The target is a TfoX N-terminal domain-containing protein from Cellulomonas, possibly a single domain of it: MVDEVLVGRVRELVGARVPVEERRMFGGVAFLVGGHMAVGVSGKQGGLMVRVPPEETPSLLAEPGTRPFEMRGRGLAGWLLVEPGAVADDDELDRWVDAGVAHARSLPPKE

The starting design is a helical minibinder of 67 residues: RIRELIDALARGDTSARRVREFAREVRELGSEELEAVKRSLIRAFESAGNAESKHALLDVYAMVSLN

Co-folded model of the target and the binder:
């Protein structure tokens, strides 16, 4: 059910930059950098989940094709969803992957 | 087992090993159990007393939500 082509595109982009752990969930795939999820591919909704700096979340949500990632109907600062159409272009996917990886690397590594 | 892992994350045991254990356990759950796990994660996040624990719980919540 998950978009394996998108998964492959993300894997290639993250792997070229940093050591990455890929974890297949029930319906999606998480890419972990330093033990932190940097980017995920959602199987149910499609598209990309991206970890971003919390303070940058409002400006990034102004970009087309983004939605807040919500918990109990409240958008969570530091996370957003990017619809599949917004990452159809390789340059756009690369930009979002870079954002997620950069933020995950800024966090203290997990053991 | 899942509850114990959530409790460990909330106490600041945020190692990659704990996250891998959690991901493995979640894959074995059915839909109702998965929703119960999400509710438990939300409660733990709301009660967590430090940023590290909150971040770890959000990481796990985000991974579960890819489903």
């Amino acid at each position: 059910m998950v978009d394996e082509v998108l998964v492959g595109r993300v894997r290639e982009l993250v792997g070229a930059r940093v050591p990455v752990e890929e974890r297949r969930m029930f319906g999606g795939v998480a890419f972990l950098v330093g033990g932190h999820m940097a980017v995920g591919v959602s199987g149910k909704q499609g598209g990309l989940m991206v970890r971003v700096p919390p303070e940058e979340t409002p400006s990034l949500l102004a970009e087309p094709g983004t939605r807040p990632f919500e918990m109990r109907g409240r958008g969570l600062a530091g996370w957003l969803l990017v619809e599949p159409g917004a990452v159809a272009d390789d340059d756009e996917l690369d930009r979002w992957v870079d954002a997620g990886v950069a933020h995950a690397r800024s966090l203290p590594p997990k053991e | 087992r899942i509850r114990e892992l959530i409790d460990a994350l909330a106490r600041g045991d945020t190692s990659a090993r704990r996250v891998r254990e959690f991901a493995r356990e979640v894959r074995e759950l059915g839909s109702e159990e998965l929703e119960a796990v999400k509710r438990s994660l939300i409660r733990a996040f709301e009660s967590a007393g430090n940023a590290e624990s909150k971040h770890a719980l959000l990481d796990v919540y985000a991974m579960v939500s890819l489903n």

The site spans several target strands and their neighboring loops. Binder helix 4 lies across a largely nonpolar surface, with L58, Y61 and A62 against a patch formed by target F69, M71, L76 and W79, and L66 nestled among target A30, M37 and M49. Around this center, binder D59 forms salt bridges with target R51 and K110, binder E46 with target R72, and binder R20 with target E21.

Every structure and binding outcome here is a computed prediction, and none comes from an experiment. Each round makes its swaps in the current lead, the best design up to that point.

## Round 1: positions 16, 55 and 59

With A16->L, H55->D and D59->E, predicted affinity rises. On helix 4, H55 has no lasting partner, whereas D55 forms a salt bridge with target R51. E59 keeps the bridges to target R51 and K110, and its longer side chain also reaches target H36, M37 and W79, hydrogen bonding to H36 and the M37 backbone. L16, on helix 2, only grazes the target. The acids plausibly suit this basic patch, though no swap is tested alone. All three carry forward.

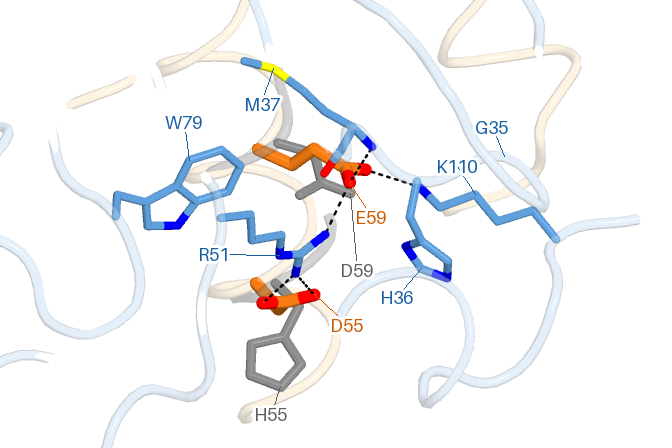
Binder D59->E and H55->D near target H36, R51 and K110, with old side chains gray, new ones orange and target residues blue. Throughout, dashed lines are the polar contacts of just the one model drawn; some don't hold up in repeat predictions, and the text doesn't count them.

## Round 2: positions 27, 45, 63 and 66

The set R27->I, F45->L, M63->K and L66->V is computed to be strongly unfavorable. The variant cannot be placed reliably on the target, so only the old contacts offer clues. Binder R27 rests on target M25, and F45 on target M71, while M63 and L66 cover the surface around target A30 and M37. Putting a charge there while shortening the leucine may spoil the nonpolar fit. The current lead stands.

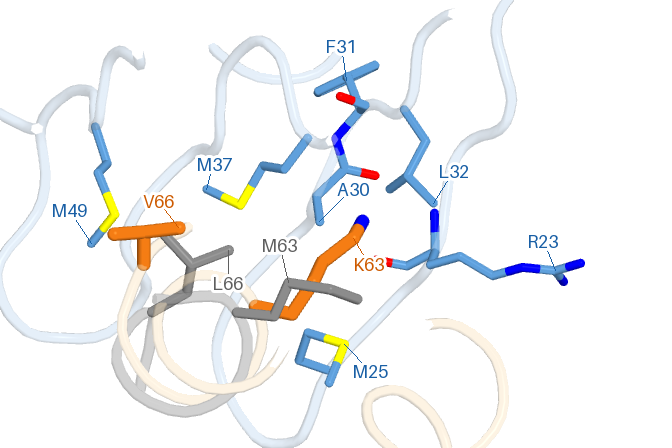
Binder L66->V and M63->K, with the variant laid onto the earlier pose, near target M25, A30, M37 and M49.

## Round 3: positions 17 and 46

After R17->I and E46->Q, predicted affinity is essentially unchanged. On helix 3, the neutral glutamine gives up the salt bridge to target R72 and merely brushes it. I17, on helix 2, picks up a faint contact with target E111. The R72 bridge seems to contribute little, unless the swaps offset each other. Neither is kept.

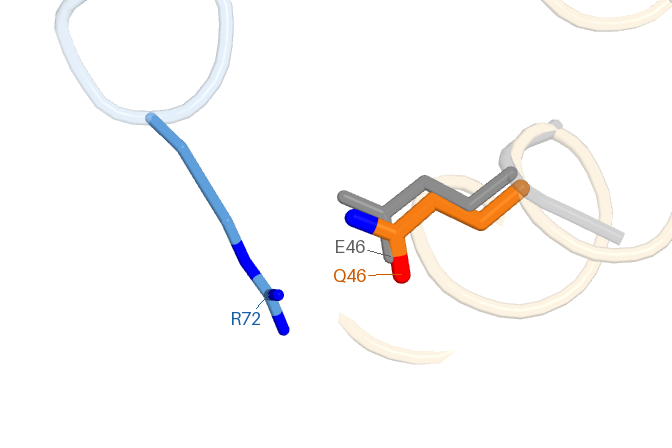
Binder E46->Q beside target R72.

## Round 4: positions 58 and 65

Helix 4 receives L58->E and S65->N, and predicted affinity falls. The binder shifts: L58 lies against target L76 and W79, but E58 sits by target M25 and F26 and pairs with K44. Binder position 65 leaves target F69 for M37 and R51, and binder L66 loses its hold on target S42. The new polar contacts apparently do not repay the loss of the original fit, and the swaps are discarded.

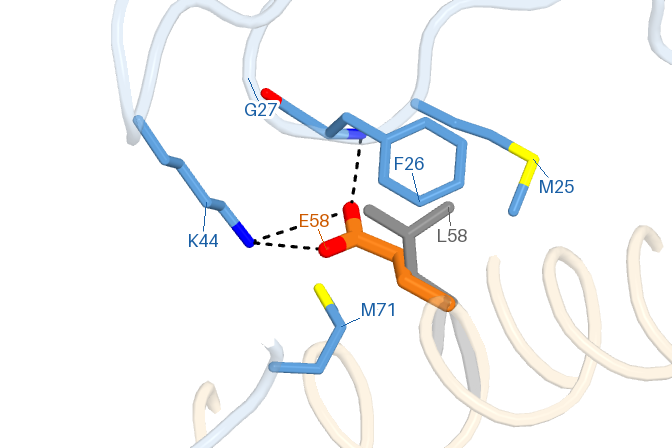
Binder L58->E near target M25, F26 and K44, with the old binder laid onto the new pose.

## Round 5: positions 31, 37, 52 and 67

Together, S31->P, V37->A, E52->R and N67->S are computed to be favorable. The first three positions make no persistent target contact before or after. At the binder's C terminus, S67 stays against target F26, as N67 does, and adds a hydrogen bond to its backbone. That bond may help, but so may changes within the binder. All four join the current lead.

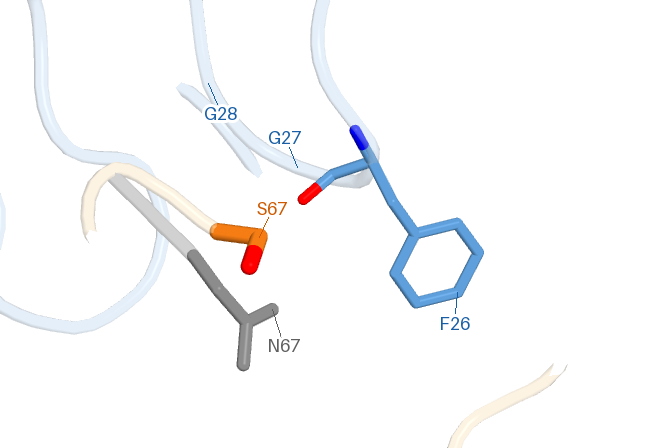
Binder N67->S beside target F26, G27 and G28.

## Round 6: positions 14, 16, 58 and 59

With T14->V, L16->E, L58->H and E59->I, predicted affinity falls steeply, and no dependable binding arrangement emerges. In the current lead, T14 and L16 touch target K110, L58 covers target L76 and W79, and E59 bridges target R51 and K110. Isoleucine cannot form those bridges, and histidine is more polar than leucine, so helix 4 may lose charge pairing and nonpolar contact at once. Nothing is retained.

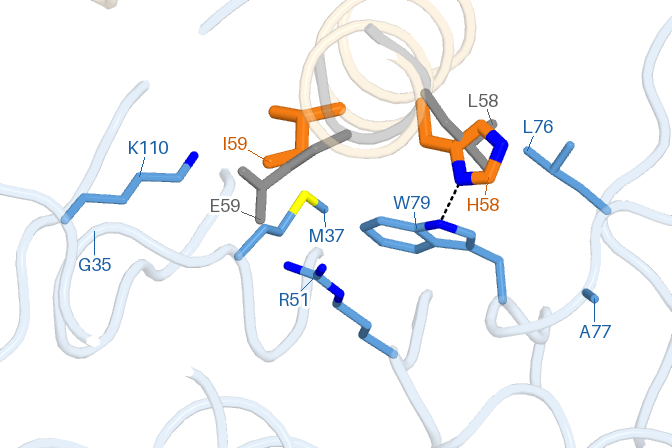
Binder E59->I and L58->H near target R51, L76, W79 and K110.

## Round 7: positions 24 and 41

The binder takes R24->E and L41->A, and predicted affinity rises. Neither position engages the target steadily in this comparison. Elsewhere, binder Y61 gains contact with target L76 and a hydrogen bond to the target E70 backbone, while binder M63 leaves target A30 and M37. An acid may suit the neighborhood of target R23 better than arginine does, and later models do show binder E24 pairing with it, but the cause is uncertain. Both swaps are kept.

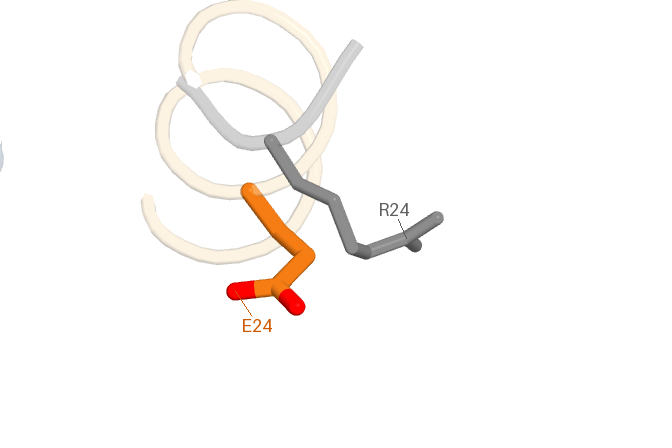
Binder R24->E, with no target residue near enough to draw.

## Round 8: position 28

On its own, E28->D is computed to be favorable. This helix 2 residue keeps its charge and loses a methylene group. Neither form has a stable target partner, so the contacts do not explain the gain. D28 enters the current lead.

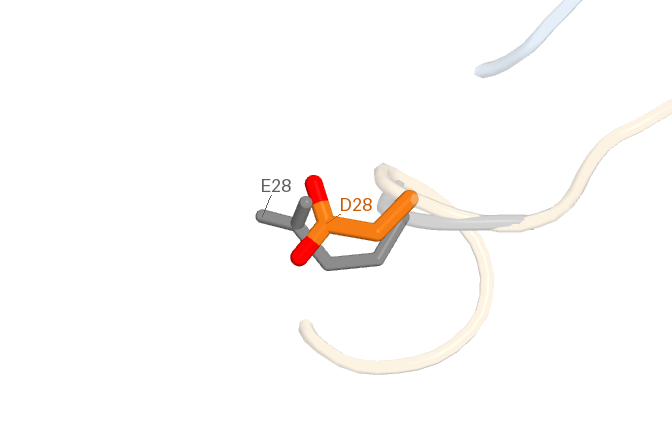
Binder E28->D, with no target residue within drawing range.

## Round 9: positions 23 and 62

When A23->Y and A62->Y are introduced, predicted affinity falls sharply. On helix 2, Y23 stays by target R23 and reaches L32. On helix 4, Y62 keeps target F69 and W79, adding L76 and a hydrogen bond to the F69 backbone. However, binder Y61 loses target L76, and binder S65 loses its backbone hydrogen bond to target Q45. The large rings may gain contacts by crowding out their neighbors. Both alanines stay.

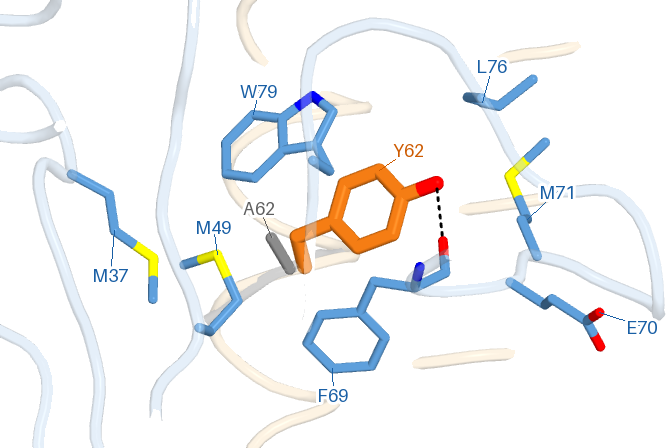
Binder A62->Y among target F69, L76 and W79.

## Round 10: position 27

The single swap R27->V is computed to be unfavorable. The arginine, on helix 2, only skims target R24 and M25, whereas valine sits against target R23 and R24. Farther away, binder D55 loses its bridge to target R51, and binder M63 moves from target L32 to M37. Closer local contact thus seems to come at a cost to helix 4. The current lead keeps R27.

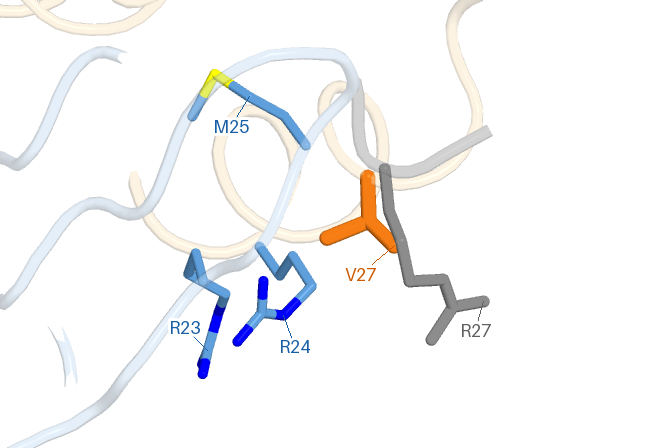
Binder R27->V beside target R23, R24 and M25.

## Round 11: positions 15, 16, 31 and 35

Following S15->N, L16->K, P31->T and E35->F, predicted affinity falls a long way. On helix 3, F35 forfeits the salt bridge that E35 makes with target K44. K16 trades leucine's packing against target K110 for a bond between backbones, and brings a positive charge near that lysine. N15 remains marginal, and T31 touches target F26, as P31 now does. Poorer charge matching is a reasonable inference. The set is dropped.

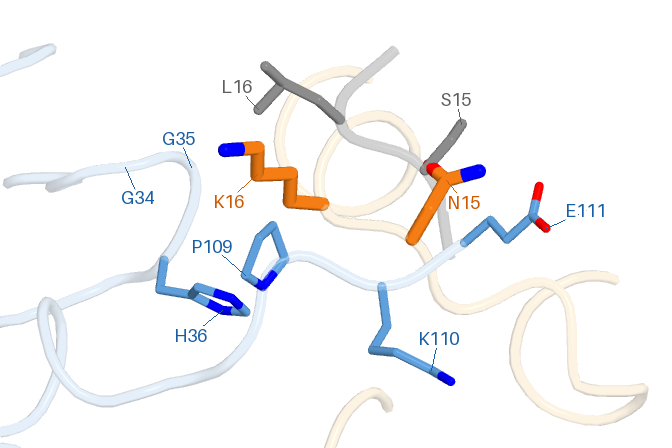
Binder L16->K and S15->N near target K110 and E111.

## Round 12: positions 58 and 59

The pair L58->F and E59->P is computed to be highly unfavorable. F58 extends beyond target L76 and W79 to M37, M49 and F69. P59 touches target M37 but lacks glutamate's links to target H36, R51 and K110, and proline tends to distort a helix. The binder changes position, and its R20 parts from target E21. These losses probably outweigh any benefit of the larger ring, and the current lead is unchanged.

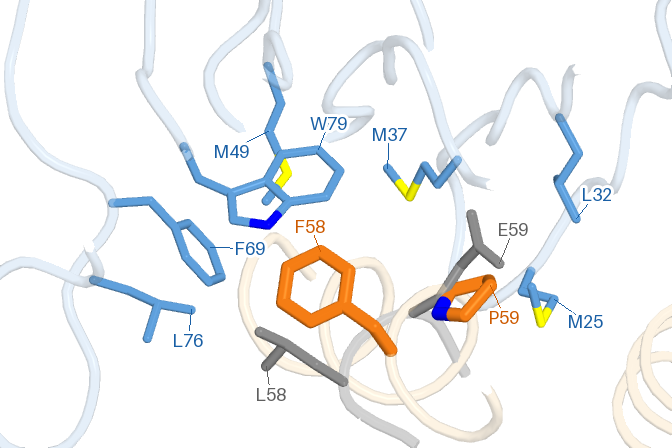
Binder E59->P and L58->F near target M37, F69, L76 and W79, with the old binder laid onto the new pose.

## Round 13: positions 9 and 48

With L9->M and A48->V, predicted affinity rises. Position 9 lies in helix 1 and position 48 in the loop after helix 3, and neither holds a target contact in either design. An effect on the binder's own fold is possible, but the interface offers no explanation. Both swaps carry forward.

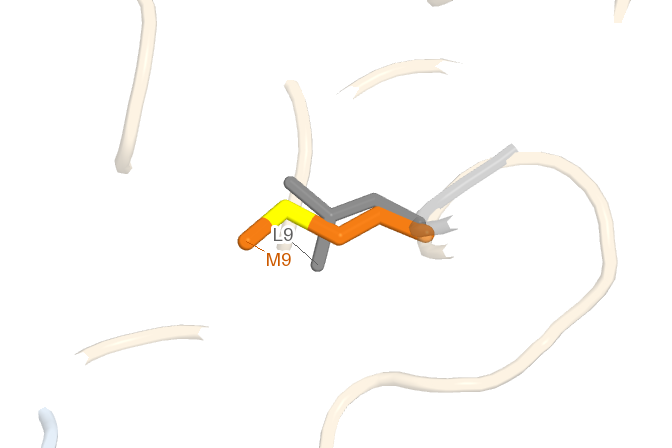
Binder L9->M, with no target residue close enough to show.

## Round 14: positions 31, 42, 55 and 67

Combining P31->E, I42->Q, D55->Q and S67->V is computed to be very unfavorable. Q55 loses the salt bridge to target R51. E31 still meets target F26, and Q42 target M71 and R72, but both put polar groups where nonpolar ones were. V67 lies closer to target M25, F26 and G27, while binder Y61 loses its bond to target E70. The missing bridge and the polarity mismatches are plausible causes. None of the swaps is adopted.

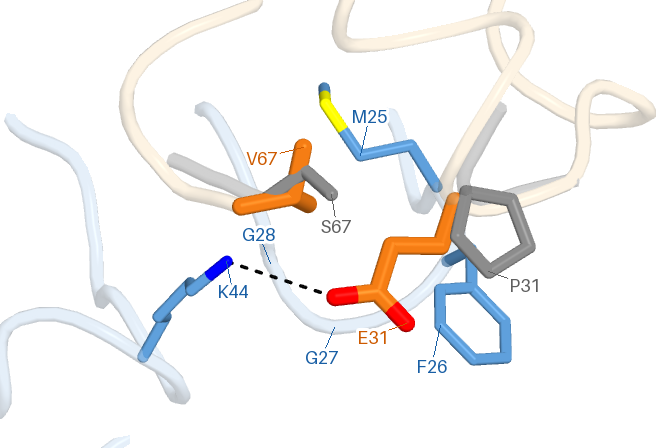
Binder S67->V and P31->E near target M25, F26, G27 and K44.

## Round 15: positions 42, 45, 59 and 67

The swaps are I42->V, F45->V, E59->S and S67->N, and predicted affinity falls heavily. Both valines still reach target M71. S59 hydrogen bonds to target R51 but loses the salt bridges and the link to target H36, and binder L58 slips off target W79. N67 gains hydrogen bonds to the target backbone from F26 to G28, which apparently cannot make up for the shortened side chains elsewhere. The current lead holds.

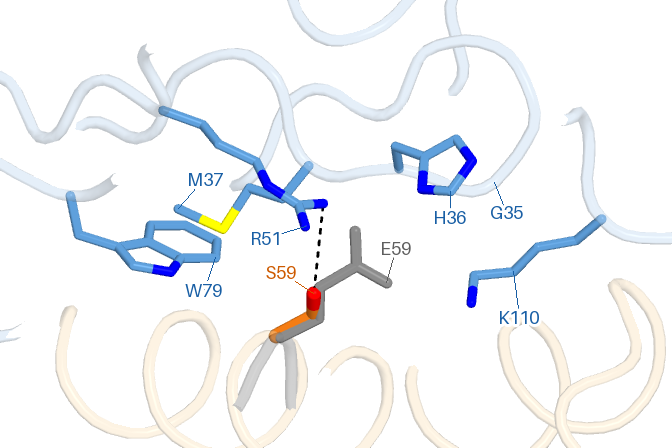
Binder E59->S among target H36, R51, W79 and K110.

## Round 16: positions 20, 27 and 35

As a group, R20->G, R27->I and E35->W are computed to be strongly unfavorable. G20 gives up the salt bridge to target E21, and W35 the one to target K44. I27, like the arginine, makes only glancing contact near target R24 and M25. Lost charge pairs, perhaps with glycine loosening helix 2, could account for the result. The swaps are set aside.

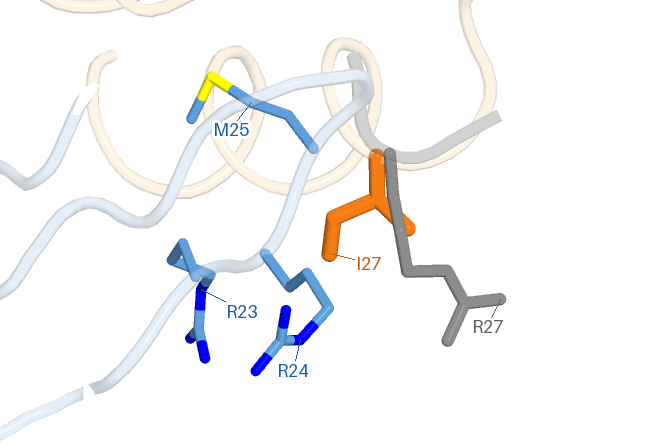
Binder R27->I beside target R23, R24 and M25.

## The resulting design

The best design overall is the one from round 13: RIRELIDAMARGDTSLRRVREFAEEVRDLGPEELEAAKRSAIRAFESVGNARSKDALLEVYAMVSLS

It carries L9->M, A16->L, R24->E, E28->D, S31->P, V37->A, L41->A, A48->V, E52->R, H55->D, D59->E and N67->S. Its predicted affinity is far above that of the start, and its interface is modelled with confidence.

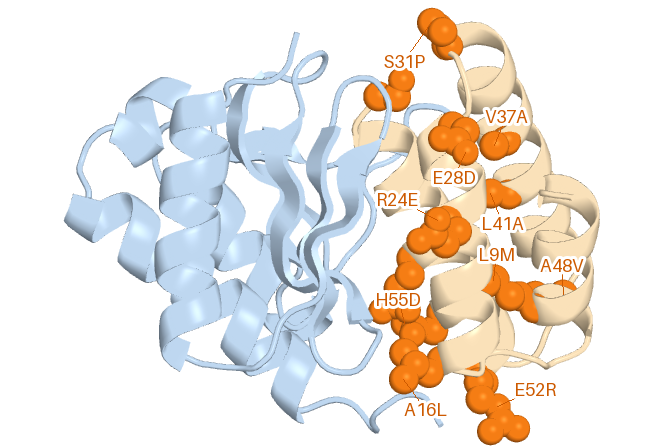
The whole final complex, with the target pale blue, the binder pale orange and side chains that differ from the start as orange spheres.

## What the target wants

The predictions favor a helix 4 that presents both nonpolar and acidic side chains. Binder L58, Y61 and a small A62 cover the patch around target F69, L76 and W79, while M63 and L66 cover the strands around target M25 and M37. From helix 3, I42 and F45 meet target M71. Binder D55 and E59 answer target R51, with glutamate long enough to reach H36 as well. Every variant lacking an acid at 59 has much lower predicted affinity, although each carries other swaps.

At the rim, the favored design matches charges: binder R20 with target E21, E24 with target R23, and E35 with target K44. The bridge from binder E46 to target R72 looks more dispensable. Single swaps support aspartate over glutamate at 28 and arginine over valine at 27.

Grouped swaps argue, less directly, against polar or larger residues at 58, proline at 59, tyrosines at 23 and 62, lysine at 63, a shorter side chain at 66 and aromatics at 35. Added contacts are not in themselves a sign of higher predicted affinity, especially when they displace the binder or break its existing charge pairs.